# Redesigning a minibinder against a bacterial substrate-binding protein

The target is the substrate-binding protein of a bacterial ABC transporter, or possibly one domain of it. The site combines a hydrophobic helical surface with acidic patches and neighbouring loops.

Target sequence: MRTFVDQLDRELTIENPPKRIVSLVPSQTELLVDLQLENAICGVTKFCVHPPDLKKQKQVVGGTKQVNADKIAELGPDIILCNKEENTPEIVYELEKIAPVHVSDIKTIDDSLELIREYGEIFETREKASEIVRDIDDQRKDFLKFMEGKPE

Starting 78-residue minibinder: DNEAEVKKEILELIKKLLKMAEVVSKTLDKDLFKDLEKEFYKLVRLVRKNPRVLALVSRGFFAATREFKNVYEKMEAQ

Structure prediction before any mutation:
Amino acid sequence: MRTFVDQLDRELTIENPPKRIVSLVPSQTELLVDLQLENAICGVTKFCVHPPDLKKQKQVVGGTKQVNADKIAELGPDIILCNKEENTPEIVYELEKIAPVHVSDIKTIDDSLELIREYGEIFETREKASEIVRDIDDQRKDFLKFMEGKPE
Amino acid sequence: DNEAEVKKEILELIKKLLKMAEVVSKTLDKDLFKDLEKEFYKLVRLVRKNPRVLALVSRGFFAATREFKNVYEKMEAQ
């Protein structure tokens, strides 16, 4: 039994690394694929456009502002992934009746790096998560260096 | 909601930049590069004004800036 705190300071308890993930946020669905967790994804939204065939392979459980809770429950998820700006508190409350819910709150790039690291802990993909964090940090440094001496 | 509108604009500009960079990388056309450069700085200004949106789309943004950098360096080597 492991306890985590999401980016809204909400507690969630997870017994085992989740194997049945419902992801309600397109960017977080892409992150799961990058973490090599594609096979664990069982539900996504209709706005999942990358990778291009993913939503054809997975159940579509609605849009970001509207979800089909009965369909989500039928999928039997062991975790549901949300975002503060895309999923209302009422939706989160209802989904918590089905499975643990993790809510992200992304305001800065550093918040997104924190999310990646936390997914690495939750799903036990720490090495890949660290690699992705390093890639983003390196790209940010390269961009800032490239912009030095530019007139803007 | 204003942020959703800005996010949509930034994502469309990222996609446009990637397409333009591919064309300029192959042609090395100076006029097309000038257009690409204008769009690049437009994108940079938009994300500087909207740091939360940048956090949400950072991977796409950095992909676009990397491709622009690659084209920029090819044009300078010419």

All structures here were computed, and each verdict reflects a prediction, not a measured affinity. Each candidate was built on the running best and compared with it. Changed residues always belong to the binder, and their contact partners to the target.

## Ala4→Lys/Phe40→Tyr/Leu56→Lys

Ala4 had no steady partner, Phe40 rested on the target's Phe146 and Met147, and Leu56 lay against Ile106. The combination was predicted to be neutral, and the starting design stayed. Lys56 formed a salt bridge with Glu85, but Tyr40 only grazed its hydrophobic patch and Lys4 found nothing, so gains and losses may have cancelled.

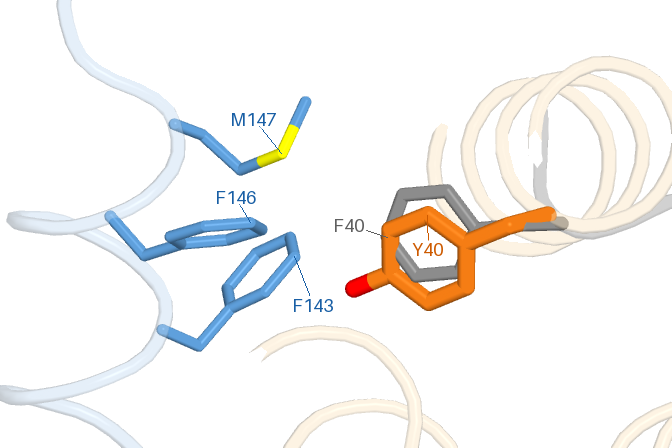
Phe40→Tyr beside the target's Phe143, Phe146 and Met147, with the old side chain gray, the new one orange and target residues blue. Only one of the repeated predictions is pictured each time, with dashes for its possible hydrogen bonds; the text counts only contacts that most of the models share.

## Tyr41→Arg/Arg52→Gln/Ala55→Leu

Tyr41 touched the target's Lys150, and Ala55 touched Thr108. Arg52 paired with Glu85, leaned on Lys107 and hydrogen-bonded to the Ile106 backbone. Predicted affinity fell sharply. The binder shifted, with Arg41 on Glu152, Gln52 on Ile106 and Leu55 against Ser112 and Ile116. Losing a salt bridge while adding bulk at a close approach probably dislodged it.

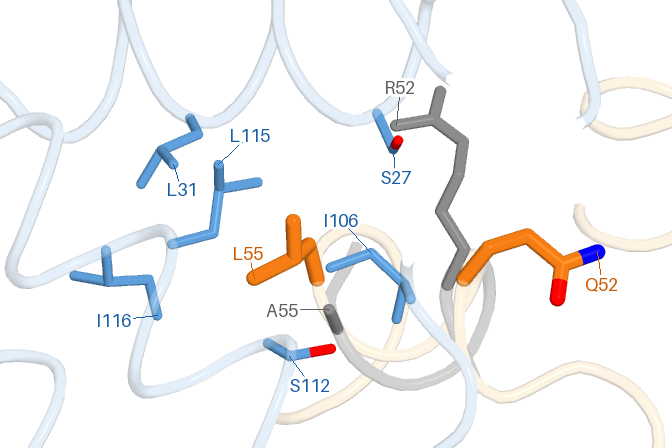
Arg52→Gln/Ala55→Leu near the target's Ile106, Ser112 and Ile116, with the old binder laid onto the new pose.

## Leu56→Lys/Gly60→Lys/Thr65→Ala

Leu56 contacted the target's Ile106, Gly60 had no steady contact, and Thr65 sat on Phe143. These changes were expected to help, and the candidate became the running best. Lys56 reached Glu85 while keeping Ile106, Lys60 paired with Glu30, and Ala65 still met Phe143. Matching positive charges to acidic patches is a plausible explanation, though no change was isolated.

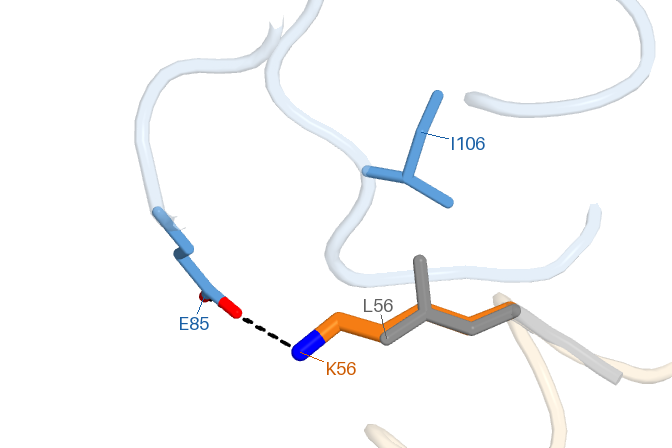
Leu56→Lys with the target's Glu85 and Ile106.

## Phe40→Ile/Lys69→Tyr/Tyr72→Phe

All three original residues touched the target's Phe146, with Phe40 also on Met147 and Tyr72 on Lys150. The result was predicted to be strongly deleterious. Tyr69 kept Phe146, but Ile40 lost steady contact and Phe72 merely brushed Lys150. Thinner packing around this end of the target helix was the likely cost.

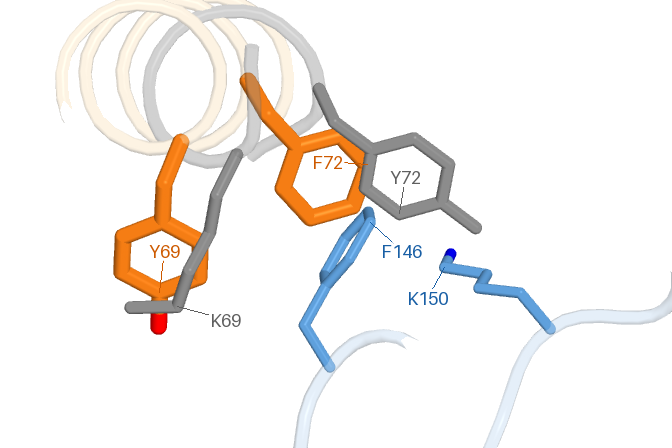
Lys69→Tyr/Tyr72→Phe beside the target's Phe146 and Lys150.

## Lys56→Leu/Ser58→Val/Lys60→Arg

Lys56 engaged the target's Glu85 and Ile106, Ser58 touched Ile109, and Lys60 paired with Glu30. Predicted affinity held about level, leaving the running best in place. Arg60 preserved its salt bridge and Val58 added Ile136, perhaps offsetting the charge pair that Leu56 gave up.

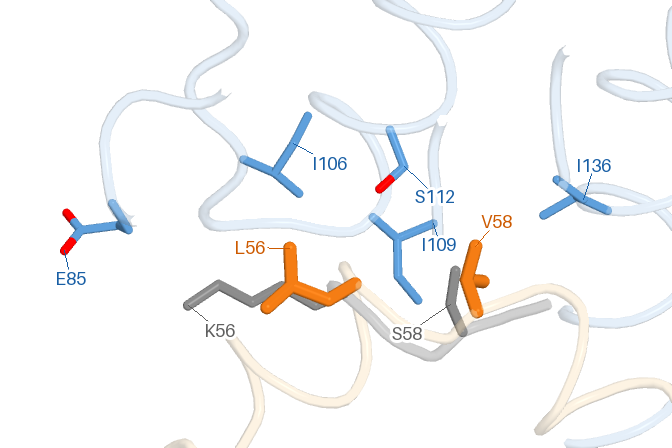
Ser58→Val/Lys56→Leu among the target's Glu85, Ile106, Ile109 and Ile136.

## Ala4→Lys/Phe40→Tyr

Ala4 still lacked a partner, while Phe40 lay on the target's Phe146 and Met147. Predicted affinity rose, and both changes were carried forward. Tyr40 kept both contacts, Lys4 made no steady one, and the binder's Arg66 gained a salt bridge with Asp142. The contacts don't clearly explain the gain. This pair had been part of the neutral first candidate, so context seemed to matter.

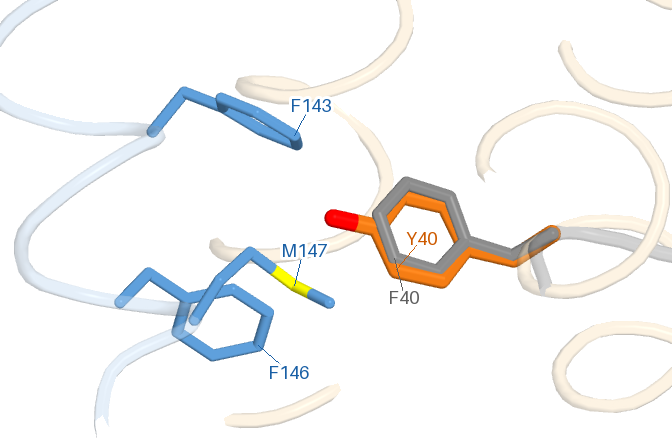
Phe40→Tyr against the target's Phe143, Phe146 and Met147.

## Tyr40→Phe/Lys56→Leu/Ala63→Lys

Tyr40 covered the target's Phe146 and Met147, Lys56 met Glu85 and Ile106, and Ala63 skimmed Gln139. This set was expected to hurt. Phe40 packed similarly and Lys63 gained nothing, while Leu56 kept only Ile106. The salt bridge may have been missed more here, with no new packing at position 58 to compensate.

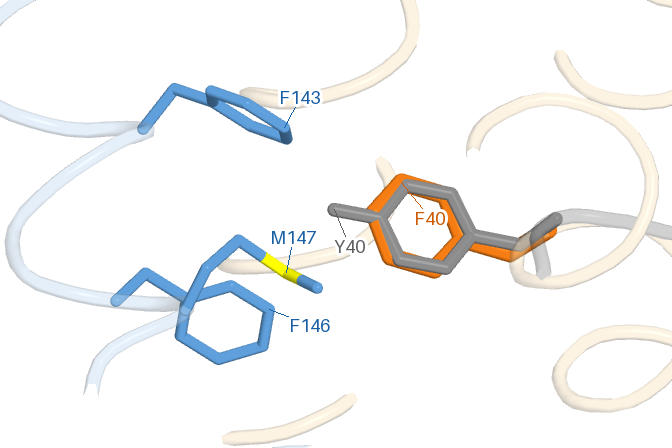
Tyr40→Phe near the target's Phe143, Phe146 and Met147.

## Ala55→Asp/Lys56→Arg/Phe62→Val

Ala55 sat on the target's Thr108, Lys56 on Glu85 and Ile106, and Phe62 among Ile109, Gln139, Arg140 and Phe143. Predicted affinity dropped steeply. The binder could not be placed reliably, so its new contacts are unknown. Shrinking a central aromatic and pushing a charge into a tight spot are both plausible causes.

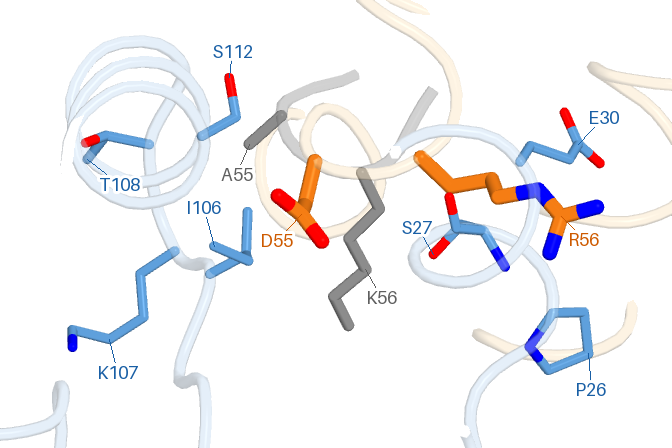
Ala55→Asp/Lys56→Arg laid onto the earlier design's pose, near the target's Glu30, Ile106, Thr108 and Ser112.

## Tyr40→Phe/Ala55→Gly/Arg59→Gln

Tyr40 contacted the target's Phe146 and Met147, and Ala55 contacted Thr108. Arg59 paired with Asp34 and lay along Ile136. The changes were expected to hurt badly. Phe40 kept its partners, Gly55 made only glancing contacts, and Gln59 retained Ile136 alone. The lost Asp34 salt bridge is a reasonable suspect, since glutamine has no charge to offer.

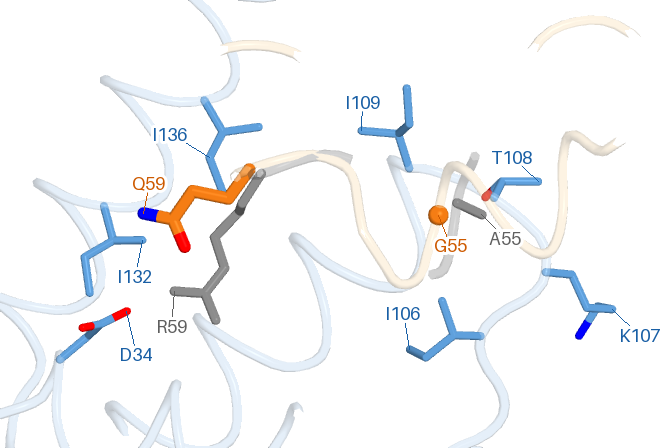
Arg59→Gln/Ala55→Gly with the target's Asp34, Thr108, Ile109 and Ile136.

## Leu32→Glu/Ser58→Pro

Leu32 had no steady target contact, and Ser58 touched Ile109. The prediction was essentially unchanged, so neither change was kept. Glu32 also found no partner, and Pro58 lightly touched Ile109 and Ser112. The backbone of the binder's Ala55 gained a hydrogen bond to Ser112 while its Arg66 lost salt bridges, possibly an even trade.

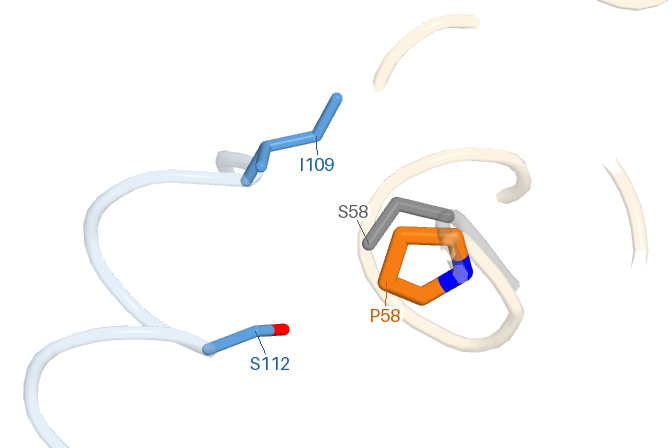
Ser58→Pro beside the target's Ile109 and Ser112.

## Lys4→Ala/Lys60→Arg/Ala65→Thr

Lys4 had no steady partner, Lys60 paired with the target's Glu30, and Ala65 touched Phe143. Together, the changes were predicted to be deleterious. Thr65 kept Phe143, but Arg60 only brushed Glu30 and His50, and the binder's Tyr40 came off Phe146 and Met147. Arginine had made the Glu30 bridge earlier, which suggests altered seating rather than unsuitable chemistry.

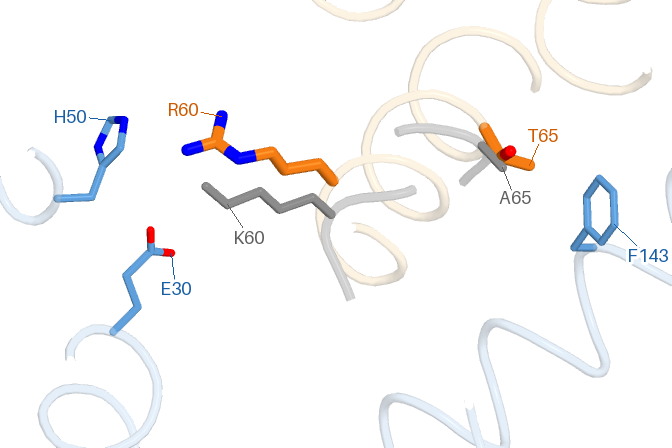
Ala65→Thr/Lys60→Arg with the target's Glu30, His50 and Phe143.

## Lys7→Met/Ala55→Gly/Ser58→Pro

Lys7, initially paired with the target's Glu86, by now had no steady contact. Ala55 touched Thr108 and Ser58 touched Ile109. This trio was predicted to be beneficial and became the running best. Met7 remained free, the Gly55 backbone hydrogen-bonded to Ser112, and Pro58 nestled against Ile109 and Ile136. The binder's Lys56 switched from Glu85 to Glu86, and its Lys4 reached Thr64.

Gly55 and Pro58 had each appeared in candidates that brought no gain. Together, a tiny residue and a compact, nonpolar ring may have allowed a closer fit, though a contribution from Met7 cannot be excluded.

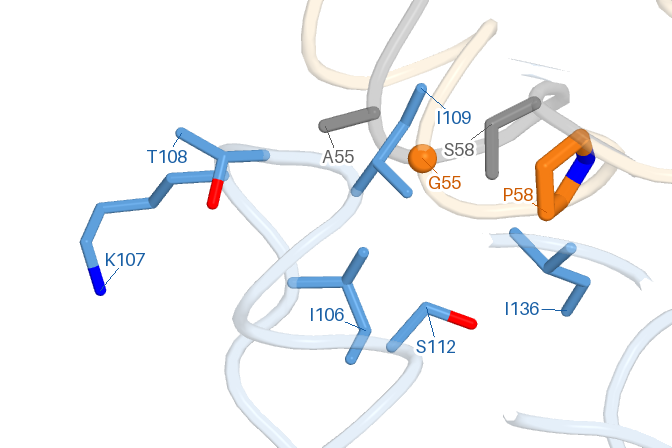
Ala55→Gly/Ser58→Pro near the target's Thr108, Ile109, Ser112 and Ile136.

## Lys56→Ile/Pro58→Ala/Lys69→Glu

Lys56 engaged the target's Glu86 and Ile106, Pro58 lay on Ile109 and Ile136, and Lys69 rested on Phe146. Predicted affinity fell. Glu69 still touched Phe146, but Ile56 lost the salt bridge and Ala58 no longer reached Ile136. Both charge pairing and packing probably suffered.

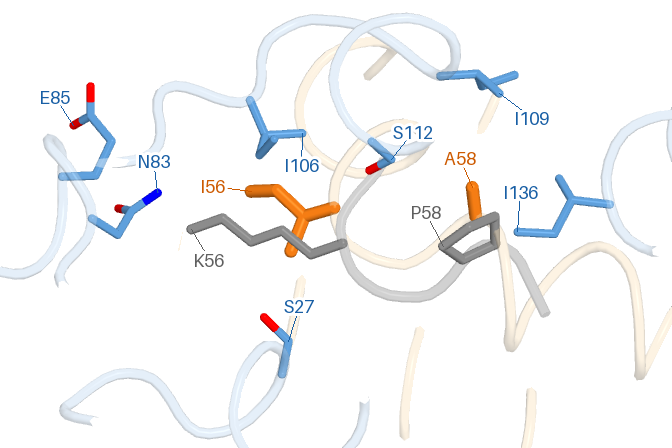
Lys56→Ile/Pro58→Ala among the target's Glu85, Ile106, Ile109 and Ile136.

## Val44→Leu/Lys60→Glu

Val44 touched the target's Phe143, and Lys60 paired with Glu30. The pair of changes was expected to hurt. Leu44 added Met147, but Glu60 put a negative charge next to Glu30. Repulsion in place of attraction likely outweighed the extra contact.

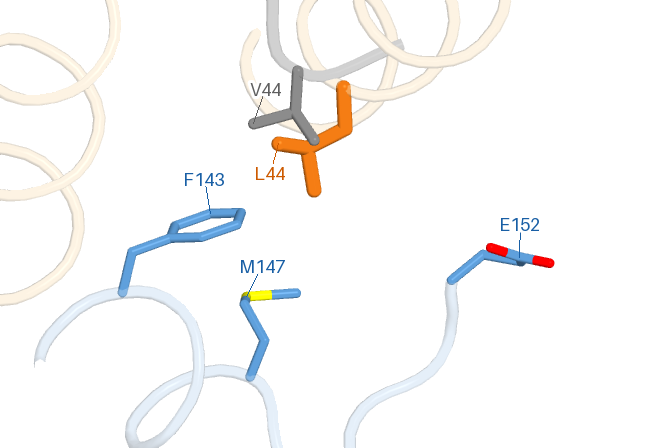
Val44→Leu beside the target's Phe143, Met147 and Glu152.

## Arg52→Pro/Lys60→Ser/Lys69→Phe

Arg52 met the target's Glu85 and Lys107, Lys60 met Glu30, and Lys69 lay on Phe146. This candidate was predicted to be highly deleterious. No trustworthy binding pose emerged. It removed the charges that paired with Glu85 and Glu30, and proline may also have distorted the binder's third helix.

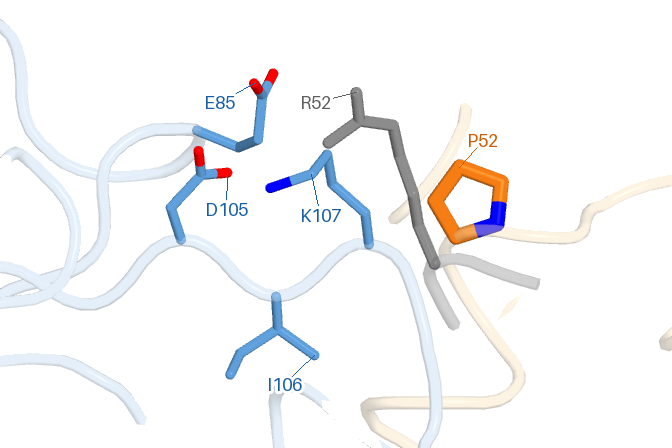
Arg52→Pro laid onto the earlier design's pose, near the target's Glu85, Ile106 and Lys107.

## Gly55→Pro/Lys60→Phe/Phe61→Tyr

Gly55 hydrogen-bonded to the target's Ser112, Lys60 paired with Glu30, and Phe61 touched Phe143. A large fall in predicted affinity followed. Pro55 kept the hydrogen bond and pressed on Lys107, Thr108 and Ile109, while Tyr61 kept Phe143. Phe60 found no steady partner, so the missing salt bridge, perhaps with crowding at position 55, may explain the loss.

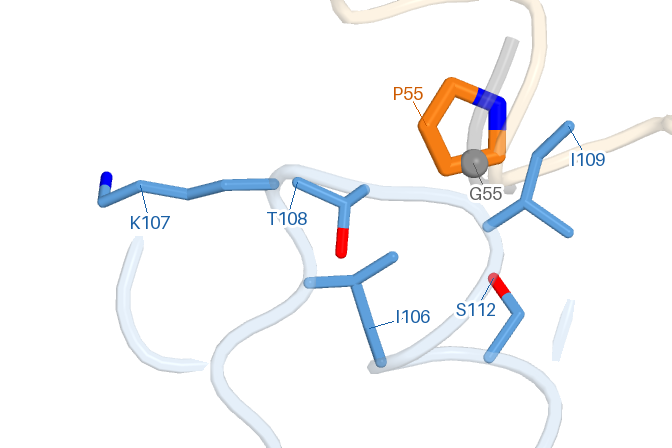
Gly55→Pro against the target's Lys107, Thr108, Ile109 and Ser112.

## Pro51→Val/Arg52→His/Lys56→Ile

Pro51 grazed the target's Lys107 and Thr108. Arg52 engaged Glu85 and Lys107, and Lys56 engaged Glu86 and Ile106. These changes were expected to hurt considerably. His52 kept only Lys107, and Val51 and Ile56 made faint contacts. Neither glutamate kept its salt bridge, which probably loosened the hold on this acidic loop.

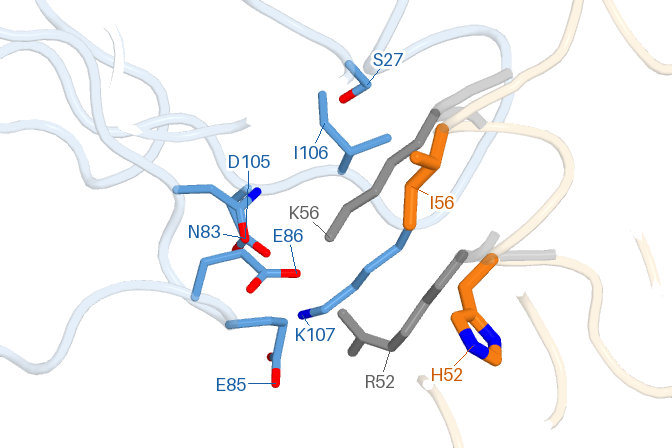
Lys56→Ile/Arg52→His near the target's Glu85, Glu86, Ile106 and Lys107.

## Lys4→Tyr/Phe62→Trp

Lys4 touched the target's Thr64, and Phe62 sat among Ile109, Gln139, Arg140 and Phe143. Predicted affinity fell a long way. Tyr4 only skimmed Phe47. Trp62 lost Ile109, as did the binder's Leu54 and Pro58, suggesting that the larger ring pried its neighbours away.

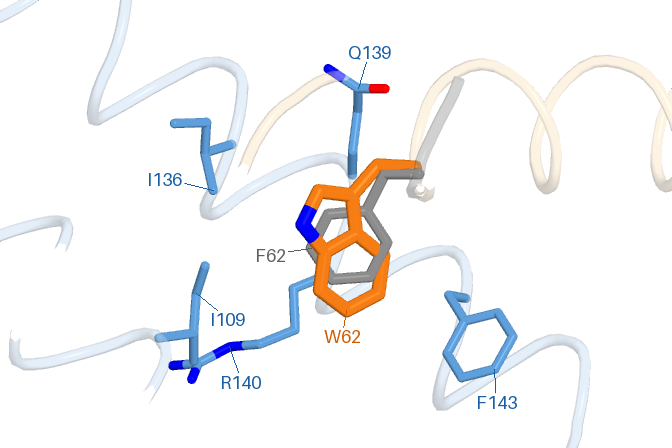
Phe62→Trp among the target's Ile109, Gln139, Arg140 and Phe143.

## The final design

The best design overall came from the Lys7→Met/Ala55→Gly/Ser58→Pro candidate, which inherited Ala4→Lys/Phe40→Tyr and Leu56→Lys/Gly60→Lys/Thr65→Ala. Its predicted affinity was far above that of the start, and its interface was modelled with confidence.

Final sequence: DNEKEVMKEILELIKKLLKMAEVVSKTLDKDLFKDLEKEYYKLVRLVRKNPRVLGKVPRKFFAAAREFKNVYEKMEAQ

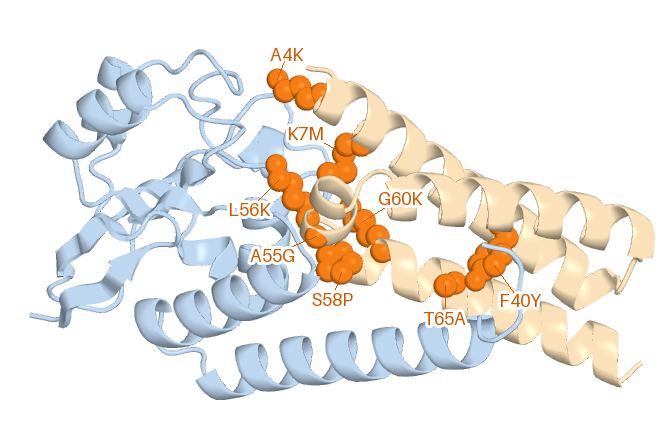
The final complex, with the target pale blue, the binder pale orange and side chains that differ from the start as orange spheres.

## What this target wants

The predictions favor a hydrophobic centre on the target's Ile109, Ile136, Phe143 and Phe146. On the binder, that meant phenylalanine at 62, supported by Leu54, Phe61 and Ala65, with Tyr40, Phe68 and Tyr72 covering Phe146. Gly55 with Pro58 suited the close approach around the target's Ile109 and Ser112.

Around that centre, they favor long, positive binder side chains: Arg52 for the target's Glu85, Lys56 for Glu85 or Glu86, Arg59 for Asp34 and Asp135, and Lys60 for Glu30.

Changes came in groups, so individual blame is uncertain. Still, the predictions argue against removing the binder's charges at 52, 59 or 60, placing an acid beside the target's Glu30, adding bulk or charge at 55, and making residue 62 either smaller or larger.